# Side-chain swaps in a nanobody against an Alcaligenaceae copper-binding protein

The starting design was a nanobody (VHH) modelled against a copper-binding protein from Alcaligenaceae, or possibly one domain of it. None of these binders was made or tested; all structures and binding effects are computed.

Target: MKHSGVKKWAARGAALILATAAAVAAAAPSKPVEGEVRRIDVAAGTITLKHGPIPELELPAITLVYQVRDAGLVADVKPGDKVRFSADRIDGQYTLISITR

Starting design: DVQLVESGGGLVQPGGSLRLSCAYSGSTGRLIDMDWYRQAPGKERELVAGISLSSTTGADSTNYADSVKGRFTISRDSAKNTVYLQMNSLKPEDTAVYYCNALRLYGQIVSQYWGQGTQVTVSS

In silico complex, binder last:
């Protein structure tokens, strides 16, 4: 017995494309802000940063855990360093974009 | 709630040694780091040494400022929730108020807690 009949594959998918991309523009990466490195967890791929408000990300002055997608970004920083960094929210995760001492 | 009590500061001659203690009181389930900072007059507070506590029952990890590496040793007695800073080969530039700091994790937010500080003076 083979699937040789009419295929009902296309019609239903198209109806959901009506969600016009009125996607709220994701917050752009922040402008660089000053912060202090509090913890680096290489195994977890995270960095903890203490910083002032970041309005672009709707963050108050806070100490927050950021995802590190590129381990090279944090290769030259260590806990205690004063830094300038930028971040974005990517896939629902606060993510480090750039960091310099 | 959360309290940190430093002790062990004092006056010592150059080349001498001191051992600082920081007793942590509070729940331990969210505790992720205990650190020593110092602040000399007219200078910014700087990290001296830190201990990251394992989220599993594995070993702690340590870090040091370059200026103290090889001279200072941080350690923890988990049974007493106390962190120590052994300071050897002390120099006049180590003169500062030393502060204990604890980090606690709440989801992605980290809260920090400070002790009142203990004075270390290195002078002949």
């Amino acid at each position: 017995m083979k699937h040789s009949g009419v295929k009902k594959w296309a019609a239903r998918g198209a109806a959901l494309i009506l969600a016009t991309a009125a996607a709220v523009a994701a917050a752009a990466p922040s402008k660089p802000v000053e912060g202090e490195v509090r913890r680096i967890d290489v195994a977890a791929g995270t960095i903890t940063l203490k910083h002032g408000p970041i309005p672009e990300l709707e963050l108050p002055a806070i100490t927050l855990v950021y995802q590190v997608r590129d381990a090279g970004l944090v290769a030259d920083v260590k806990p205690g360093d004063k830094v300038r960094f930028s971040a974005d929210r990517i896939d629902g995760q606060y993510t480090l974009i750039s960091i310099t001492r | 709630d959360v309290q940190l009590v430093e002790s062990g500061g004092g006056l010592v001659q150059p080349g001498g040694s001191l051992r600082l203690s920081c007793a942590y009181s509070g729940s331990t389930g969210r505790l992720i780091d205990m650190d020593w900072y110092r602040q000399a007059p007219g200078k910014e507070r700087e990290l001296v040494a830190g201990i990251s506590l394992s989220s599993t029952t594995g070993a702690d990890s340590t870090n040091y400022a370059d200026s103290v590496k090889g001279r200072f040793t941080i350690s923890r007695d988990s049974a007493k929730n106390t962190v120590y800073l052994q300071m050897n080969s002390l120099k006049p530039e180590d003169t500062a108020v030393y502060y204990c700091n604890a980090l606690r994790l709440y989801g992605q937010i980290v809260s920090q807690y400070w002790g009142q500080g203990t004075q270390v003076t290195v002078s002949s």

Numbering runs sequentially along each chain, not by an antibody scheme.

The nanobody sat mostly against the target's strands. In CDR1, I32 lay against target R39 and made a backbone hydrogen bond to it, while D33 formed a salt bridge with it. Target R38 was surrounded by the binder's D35, Y37, N101, L103 and Q112.

CDR3 ran alongside a target strand, with Q108 and V110 pairing backbone to backbone with target V65 and T63, and I109 touching target I62. From the framework, Y37 hydrogen-bonded to target E36, E44 paired with target K82, and L47 and N63 rested on the target's P79 loop.

## S52→R/L103→I

S52→R/L103→I was predicted to weaken binding sharply, and the variant could not be placed reliably on the target. S52 had grazed target R39, and L103 had rested against target R38. A new positive charge near R39 could be repelled, and a branched isoleucine might fit R38 less well, but neither idea could be checked.

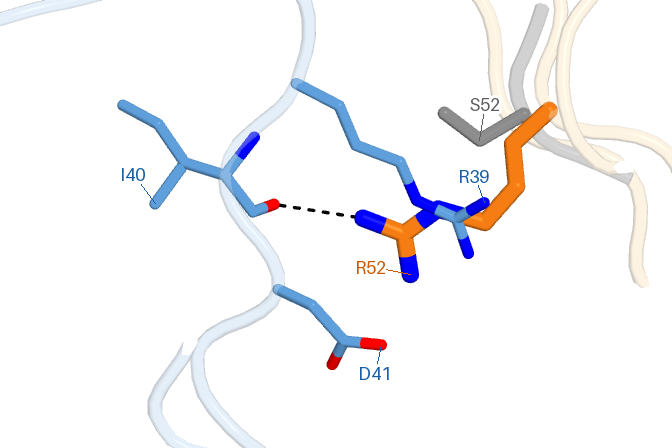
S52→R near target R39, I40 and D41, with the old side chain gray, the new one orange and target residues blue. Each close-up shows one of several predicted models, with close polar atoms joined by dashes; the text goes by what most predictions agree on, which may be fewer bonds.

## D33→S/T56→G

With D33→S/T56→G, predicted binding was greatly reduced, and no dependable arrangement emerged. Serine cannot make D33's salt bridge to target R39. T56 had no lasting target contact, though glycine might loosen CDR2, so either swap could have contributed.

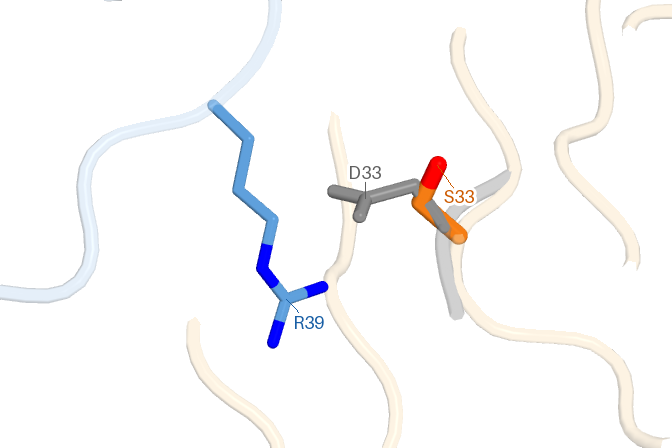
D33→S beside target R39, with the variant laid onto the earlier design's pose.

## I32→W/Q112→A

I32→W/Q112→A was expected to hurt badly and left the binding position uncertain. Tryptophan may have been too bulky for I32's place against target R39, and alanine cannot supply Q112's hydrogen bond to target R38.

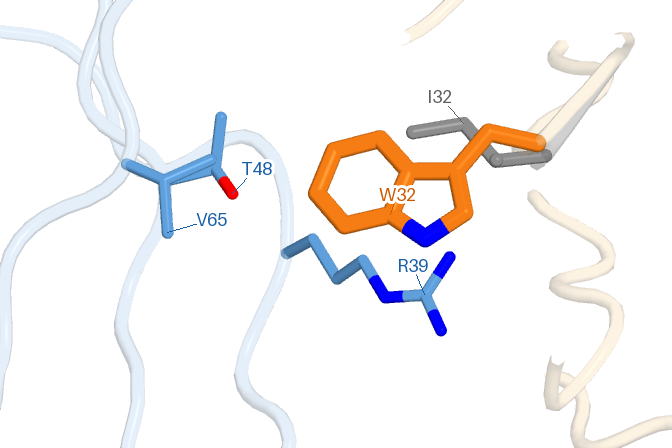
I32→W with target R39, T48 and V65.

## L53→Y/L105→G

The modelled interaction got much weaker with L53→Y/L105→G, again without a trustworthy complex. The leucines had only brushed the target, L53 at R39 and L105 at V65. Such faint contacts did not explain the loss, and the starting design remained in place.

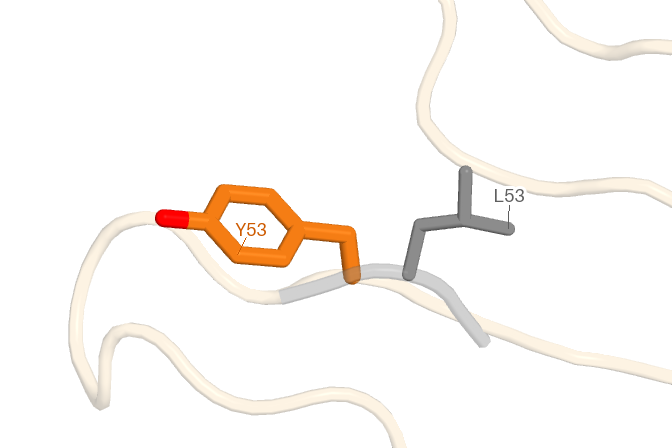
L53→Y, with no target residue close enough to be drawn.

## S52→Q/Q108→I

S52→Q/Q108→I was predicted to strengthen binding. The longer Q52 lay against target R39, which serine had scarcely reached. I108 kept the backbone bond to target V65 and added side-chain contact with target L64 and Y94, a greasy surface that plausibly suits isoleucine better than polar glutamine. Their separate contributions were unknown, and both swaps were carried forward in the best design so far.

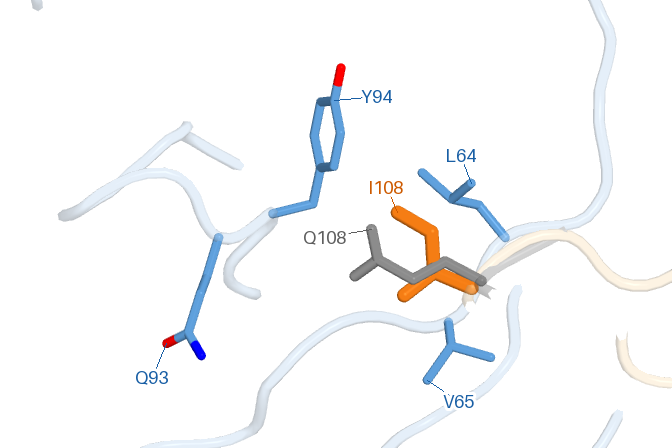
Q108→I among target L64, V65, Q93 and Y94.

## I32→V/I108→F

Predicted binding fell steeply with I32→V/I108→F. V32 preserved the contacts with target R39, but F108 touched target L64 without Y94. Although L105 gained contact with target V65, I109 left target I62 and V110 lost its backbone bond to target T63. The large ring may have pushed CDR3 out of line with the target strand.

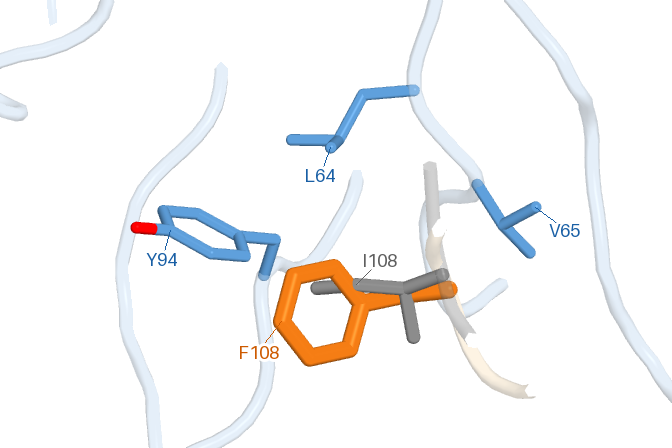
I108→F beside target L64, V65 and Y94.

## Q52→F/I108→V

Q52→F/I108→V was also expected to hurt considerably. F52 still lay against target R39, but D33's salt bridge to that arginine disappeared, perhaps disturbed by the ring. The shorter V108 retained target L64 and the backbone bond to V65 but no longer reached Y94.

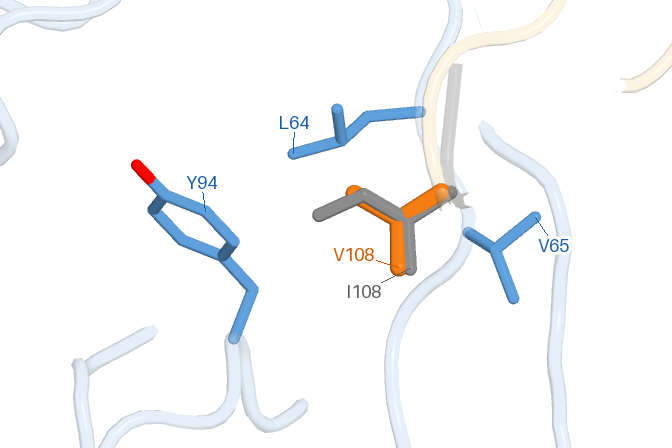
I108→V with target L64, V65 and Y94.

## D33→E/I108→L

For D33→E/I108→L, the modelled interaction was far weaker. E33 maintained the salt bridge to target R39. L108 kept its backbone bond, but its side chain moved from target L64 and Y94 onto V65, and the binder's Y37 lost its hydrogen bond to target E36. Preserving charge and hydrophobicity was apparently not enough when the shapes changed.

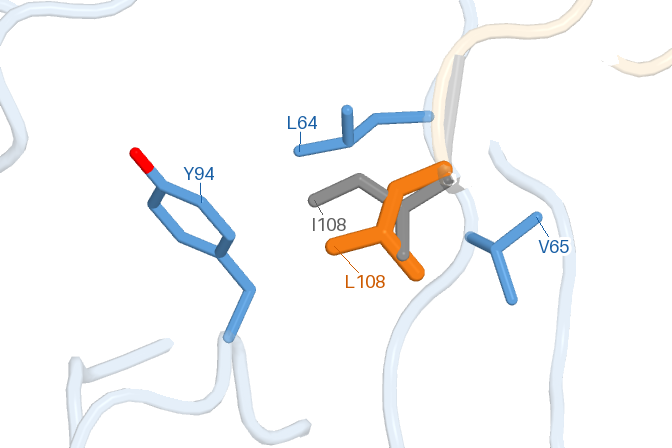
I108→L next to target L64, V65 and Y94.

## Q52→M/L53→V

Q52→M/L53→V reduced predicted binding. M52 extended across target R39, I40 and D41, V53 gained a backbone hydrogen bond to R39, and the binder's S54 and S55 hydrogen-bonded to D41. Meanwhile, framework Y37 lost its bond to target E36 and its close fit against R38. The gains in CDR2 may have come at the framework's expense.

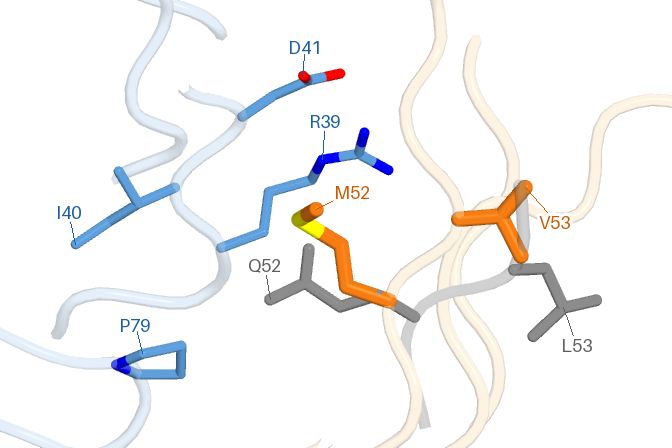
Q52→M/L53→V with target R39, I40, D41 and P79.

## D33→L/N101→D

D33→L/N101→D was predicted to weaken binding substantially. D101 turned a hydrogen bond with target R38 into a salt bridge, whereas L33 traded the salt bridge with target R39 for nonpolar contact. Q52 and Q112 gained hydrogen bonds to target R39 and K50, respectively, but I32 lost its backbone bond to R39. The new polar contacts seemingly failed to make up for the disruption in CDR1.

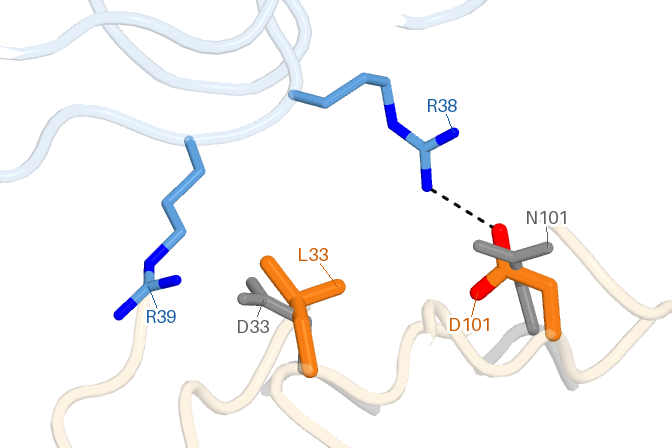
D33→L/N101→D facing target R38 and R39.

## I109→V/Q112→D

Predicted binding improved with I109→V/Q112→D. The smaller V109 still touched target I62, and D112 replaced glutamine's hydrogen bond to target R38 with a salt bridge. The binder's Y37 no longer lay closely against R38, though it kept its hydrogen bond. Charge pairing was a plausible source of the gain, but it was not tried alone. This variant became the best design so far.

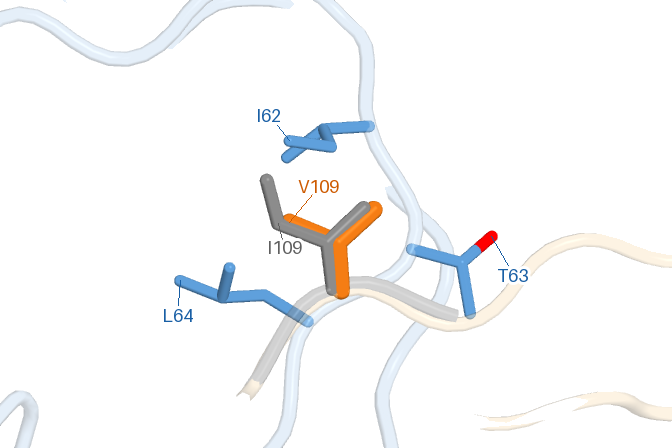
I109→V beside target I62, T63 and L64.

## I108→L/V109→F

I108→L/V109→F made the modelled interaction much weaker. L108 held onto target Y94 and the backbone bond to V65 but lost L64, which F109 now touched along with I62. The same target residues were covered, so the contacts gave no clear explanation; the fit may simply have been poorer.

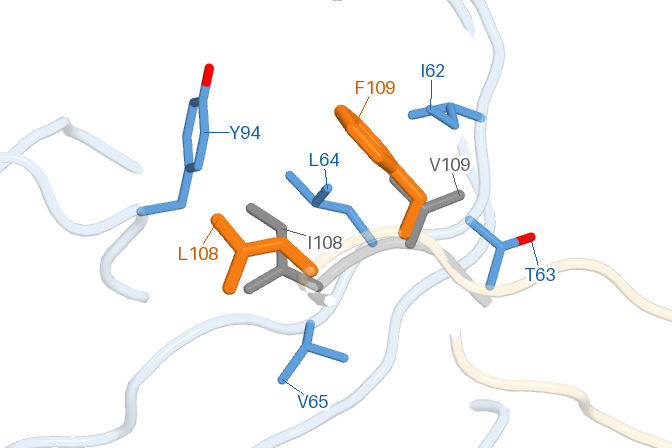
I108→L/V109→F along target I62 to V65 and Y94.

## T56→K/Y106→S

T56→K/Y106→S was expected to hurt binding. Neither position touched the target consistently before or after the swaps, so direct contacts could not account for the result.

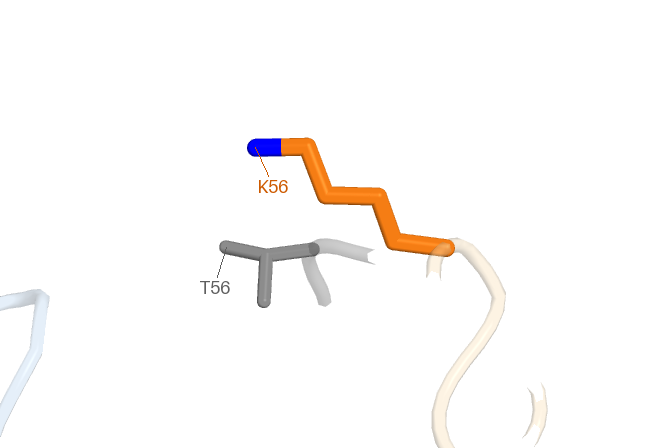
T56→K, with the old binder laid onto the new pose and no target residue near enough to be drawn.

## I108→Y/V110→S

A large drop in predicted binding followed I108→Y/V110→S. Both backbone bonds survived, but Y108 lay against target V65 instead of L64 and Y94, and S110 touched target T63 without T48. Q52 also lost contact with target R39. This suggested that strand pairing needs well-fitted side chains to support it.

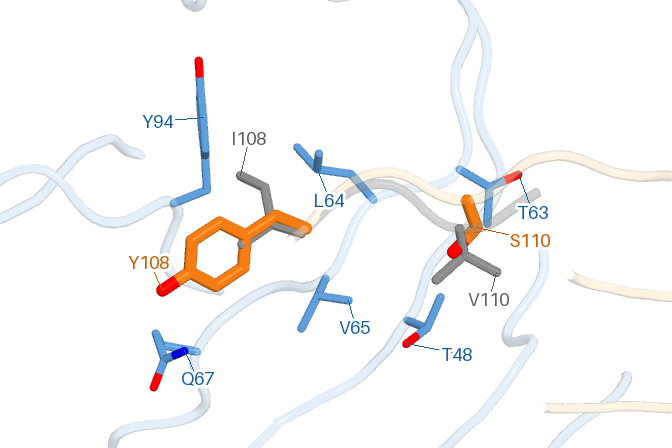
I108→Y/V110→S with target T48, T63, L64, V65 and Y94.

## D33→S/D112→E

D33→S/D112→E left predicted binding about unchanged. S33 gave up the salt bridge and only skimmed target R39, while L53 gained a backbone hydrogen bond to that arginine. The longer E112 formed salt bridges with both target R38 and K50. Gains and losses may have cancelled, and D33 was evidently dispensable in this combination. Neither swap was kept.

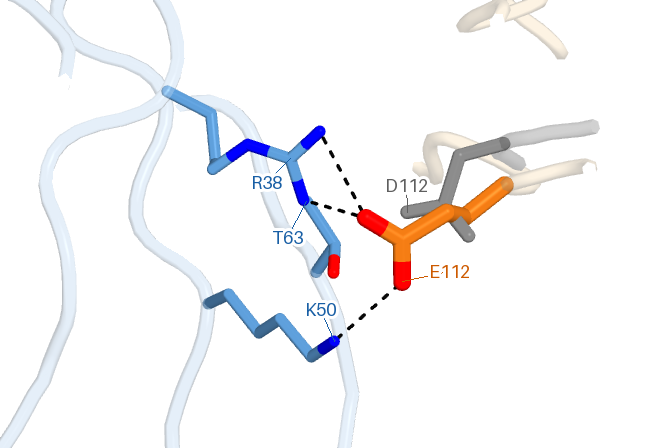
D112→E with target R38, K50 and T63.

## N101→Y/V109→I

N101→Y/V109→I was predicted to weaken binding severely, with no credible placement on the target. Isoleucine at 109 had contacted target I62 in earlier designs, so suspicion fell on Y101. Its ring may not have fitted where the small asparagine hydrogen-bonded to target R38.

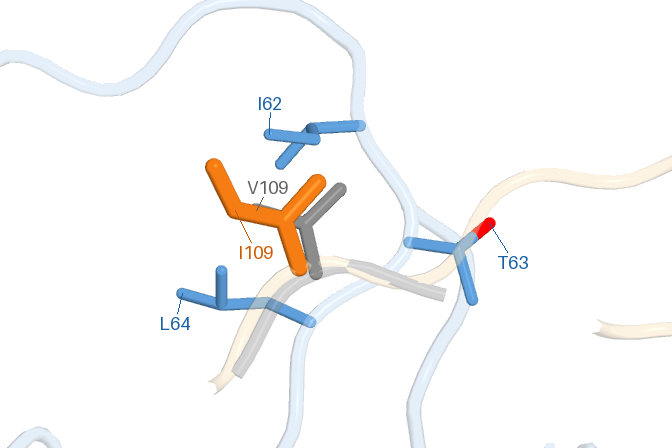
V109→I near target I62, T63 and L64.

## I32→D/V110→Y

The modelled interaction weakened greatly with I32→D/V110→Y. Despite its complementary charge, D32 lost isoleucine's contacts with target R39, and Q52 also came away from it. Y110 kept valine's contacts and spread onto target R39 and V65, and the binder's D35 formed a salt bridge with target R38. These additions apparently could not replace the original hold on R39.

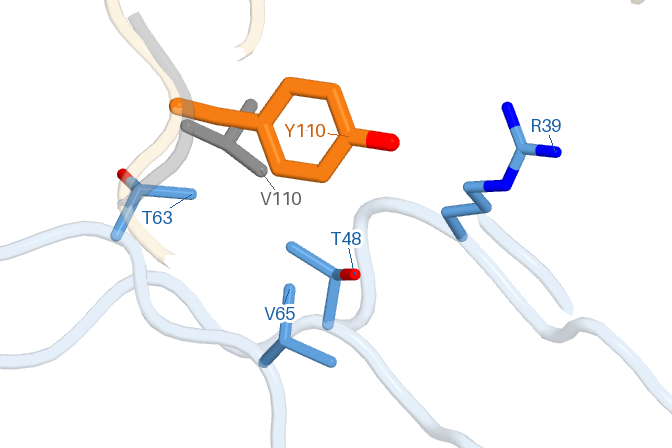
V110→Y among target R39, T48, T63 and V65.

## I108→R/D112→E

With I108→R/D112→E, predicted binding was reduced. R108 retained target L64 and the backbone bond to V65 but lost Y94. E112 again bridged target R38 and K50, also lying against the lysine. That broader charge pairing may have fallen short of compensating for a poorer fit at 108.

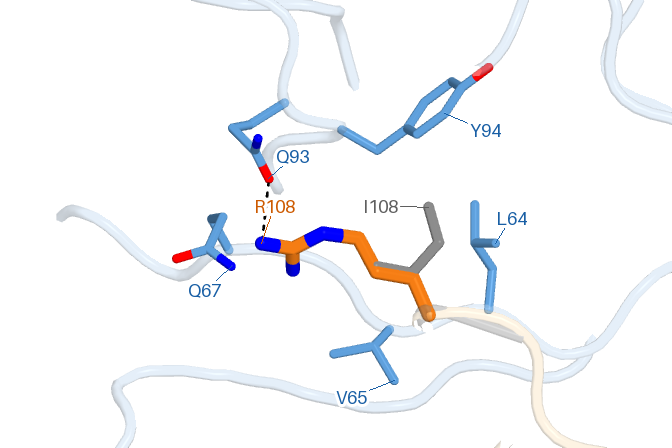
I108→R with target L64, V65, Q67, Q93 and Y94.

## The best design overall

The best design carried S52→Q/Q108→I/I109→V/Q112→D. It was predicted to bind far better than the starting design, and its interface was modelled with confidence.

Final design: DVQLVESGGGLVQPGGSLRLSCAYSGSTGRLIDMDWYRQAPGKERELVAGIQLSSTTGADSTNYADSVKGRFTISRDSAKNTVYLQMNSLKPEDTAVYYCNALRLYGIVVSDYWGQGTQVTVSS

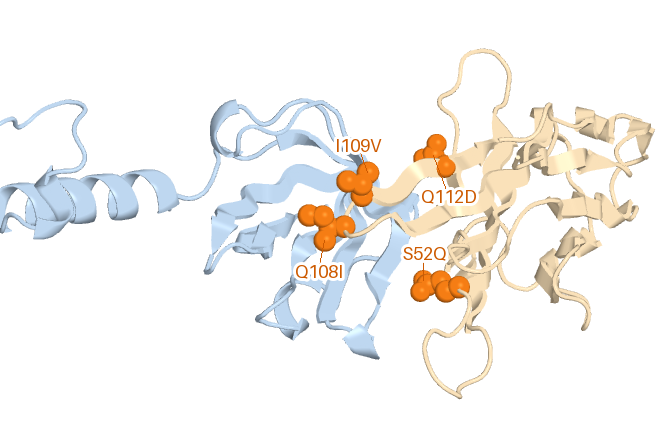
The final complex, with the target pale blue, the binder pale orange and side chains that differ from the start as orange spheres.

## What the predictions favor

Because every swap had a partner, the preferences at single positions are inferences.

At target R38, the predictions favor an acid at binder position 112, with compact N101, nonpolar L103 and hydrogen-bonding Y37 nearby. At target R39, they favor I32, with its backbone bond, supported by Q52 and D33. Serine at 33 was tolerated alongside E112, but not in an earlier pairing with G56.

Along the target strand from I62 to V65, they favor backbone pairing from binder positions 108 and 110, backed by modest, branched hydrophobic side chains. Isoleucine was the only residue tried at 108 that touched both target L64 and Y94. Valine suited 109, against target I62, and 110, against target T48 and T63. The framework contacts with target E36, K82 and the P79 loop persisted in the best design, though E44, L47 and N63 were never varied.

The predictions argue against new aromatic rings at these positions, against an acid at 32, and against extra contacts that come at the cost of established ones around target R38, R39 and the paired strand.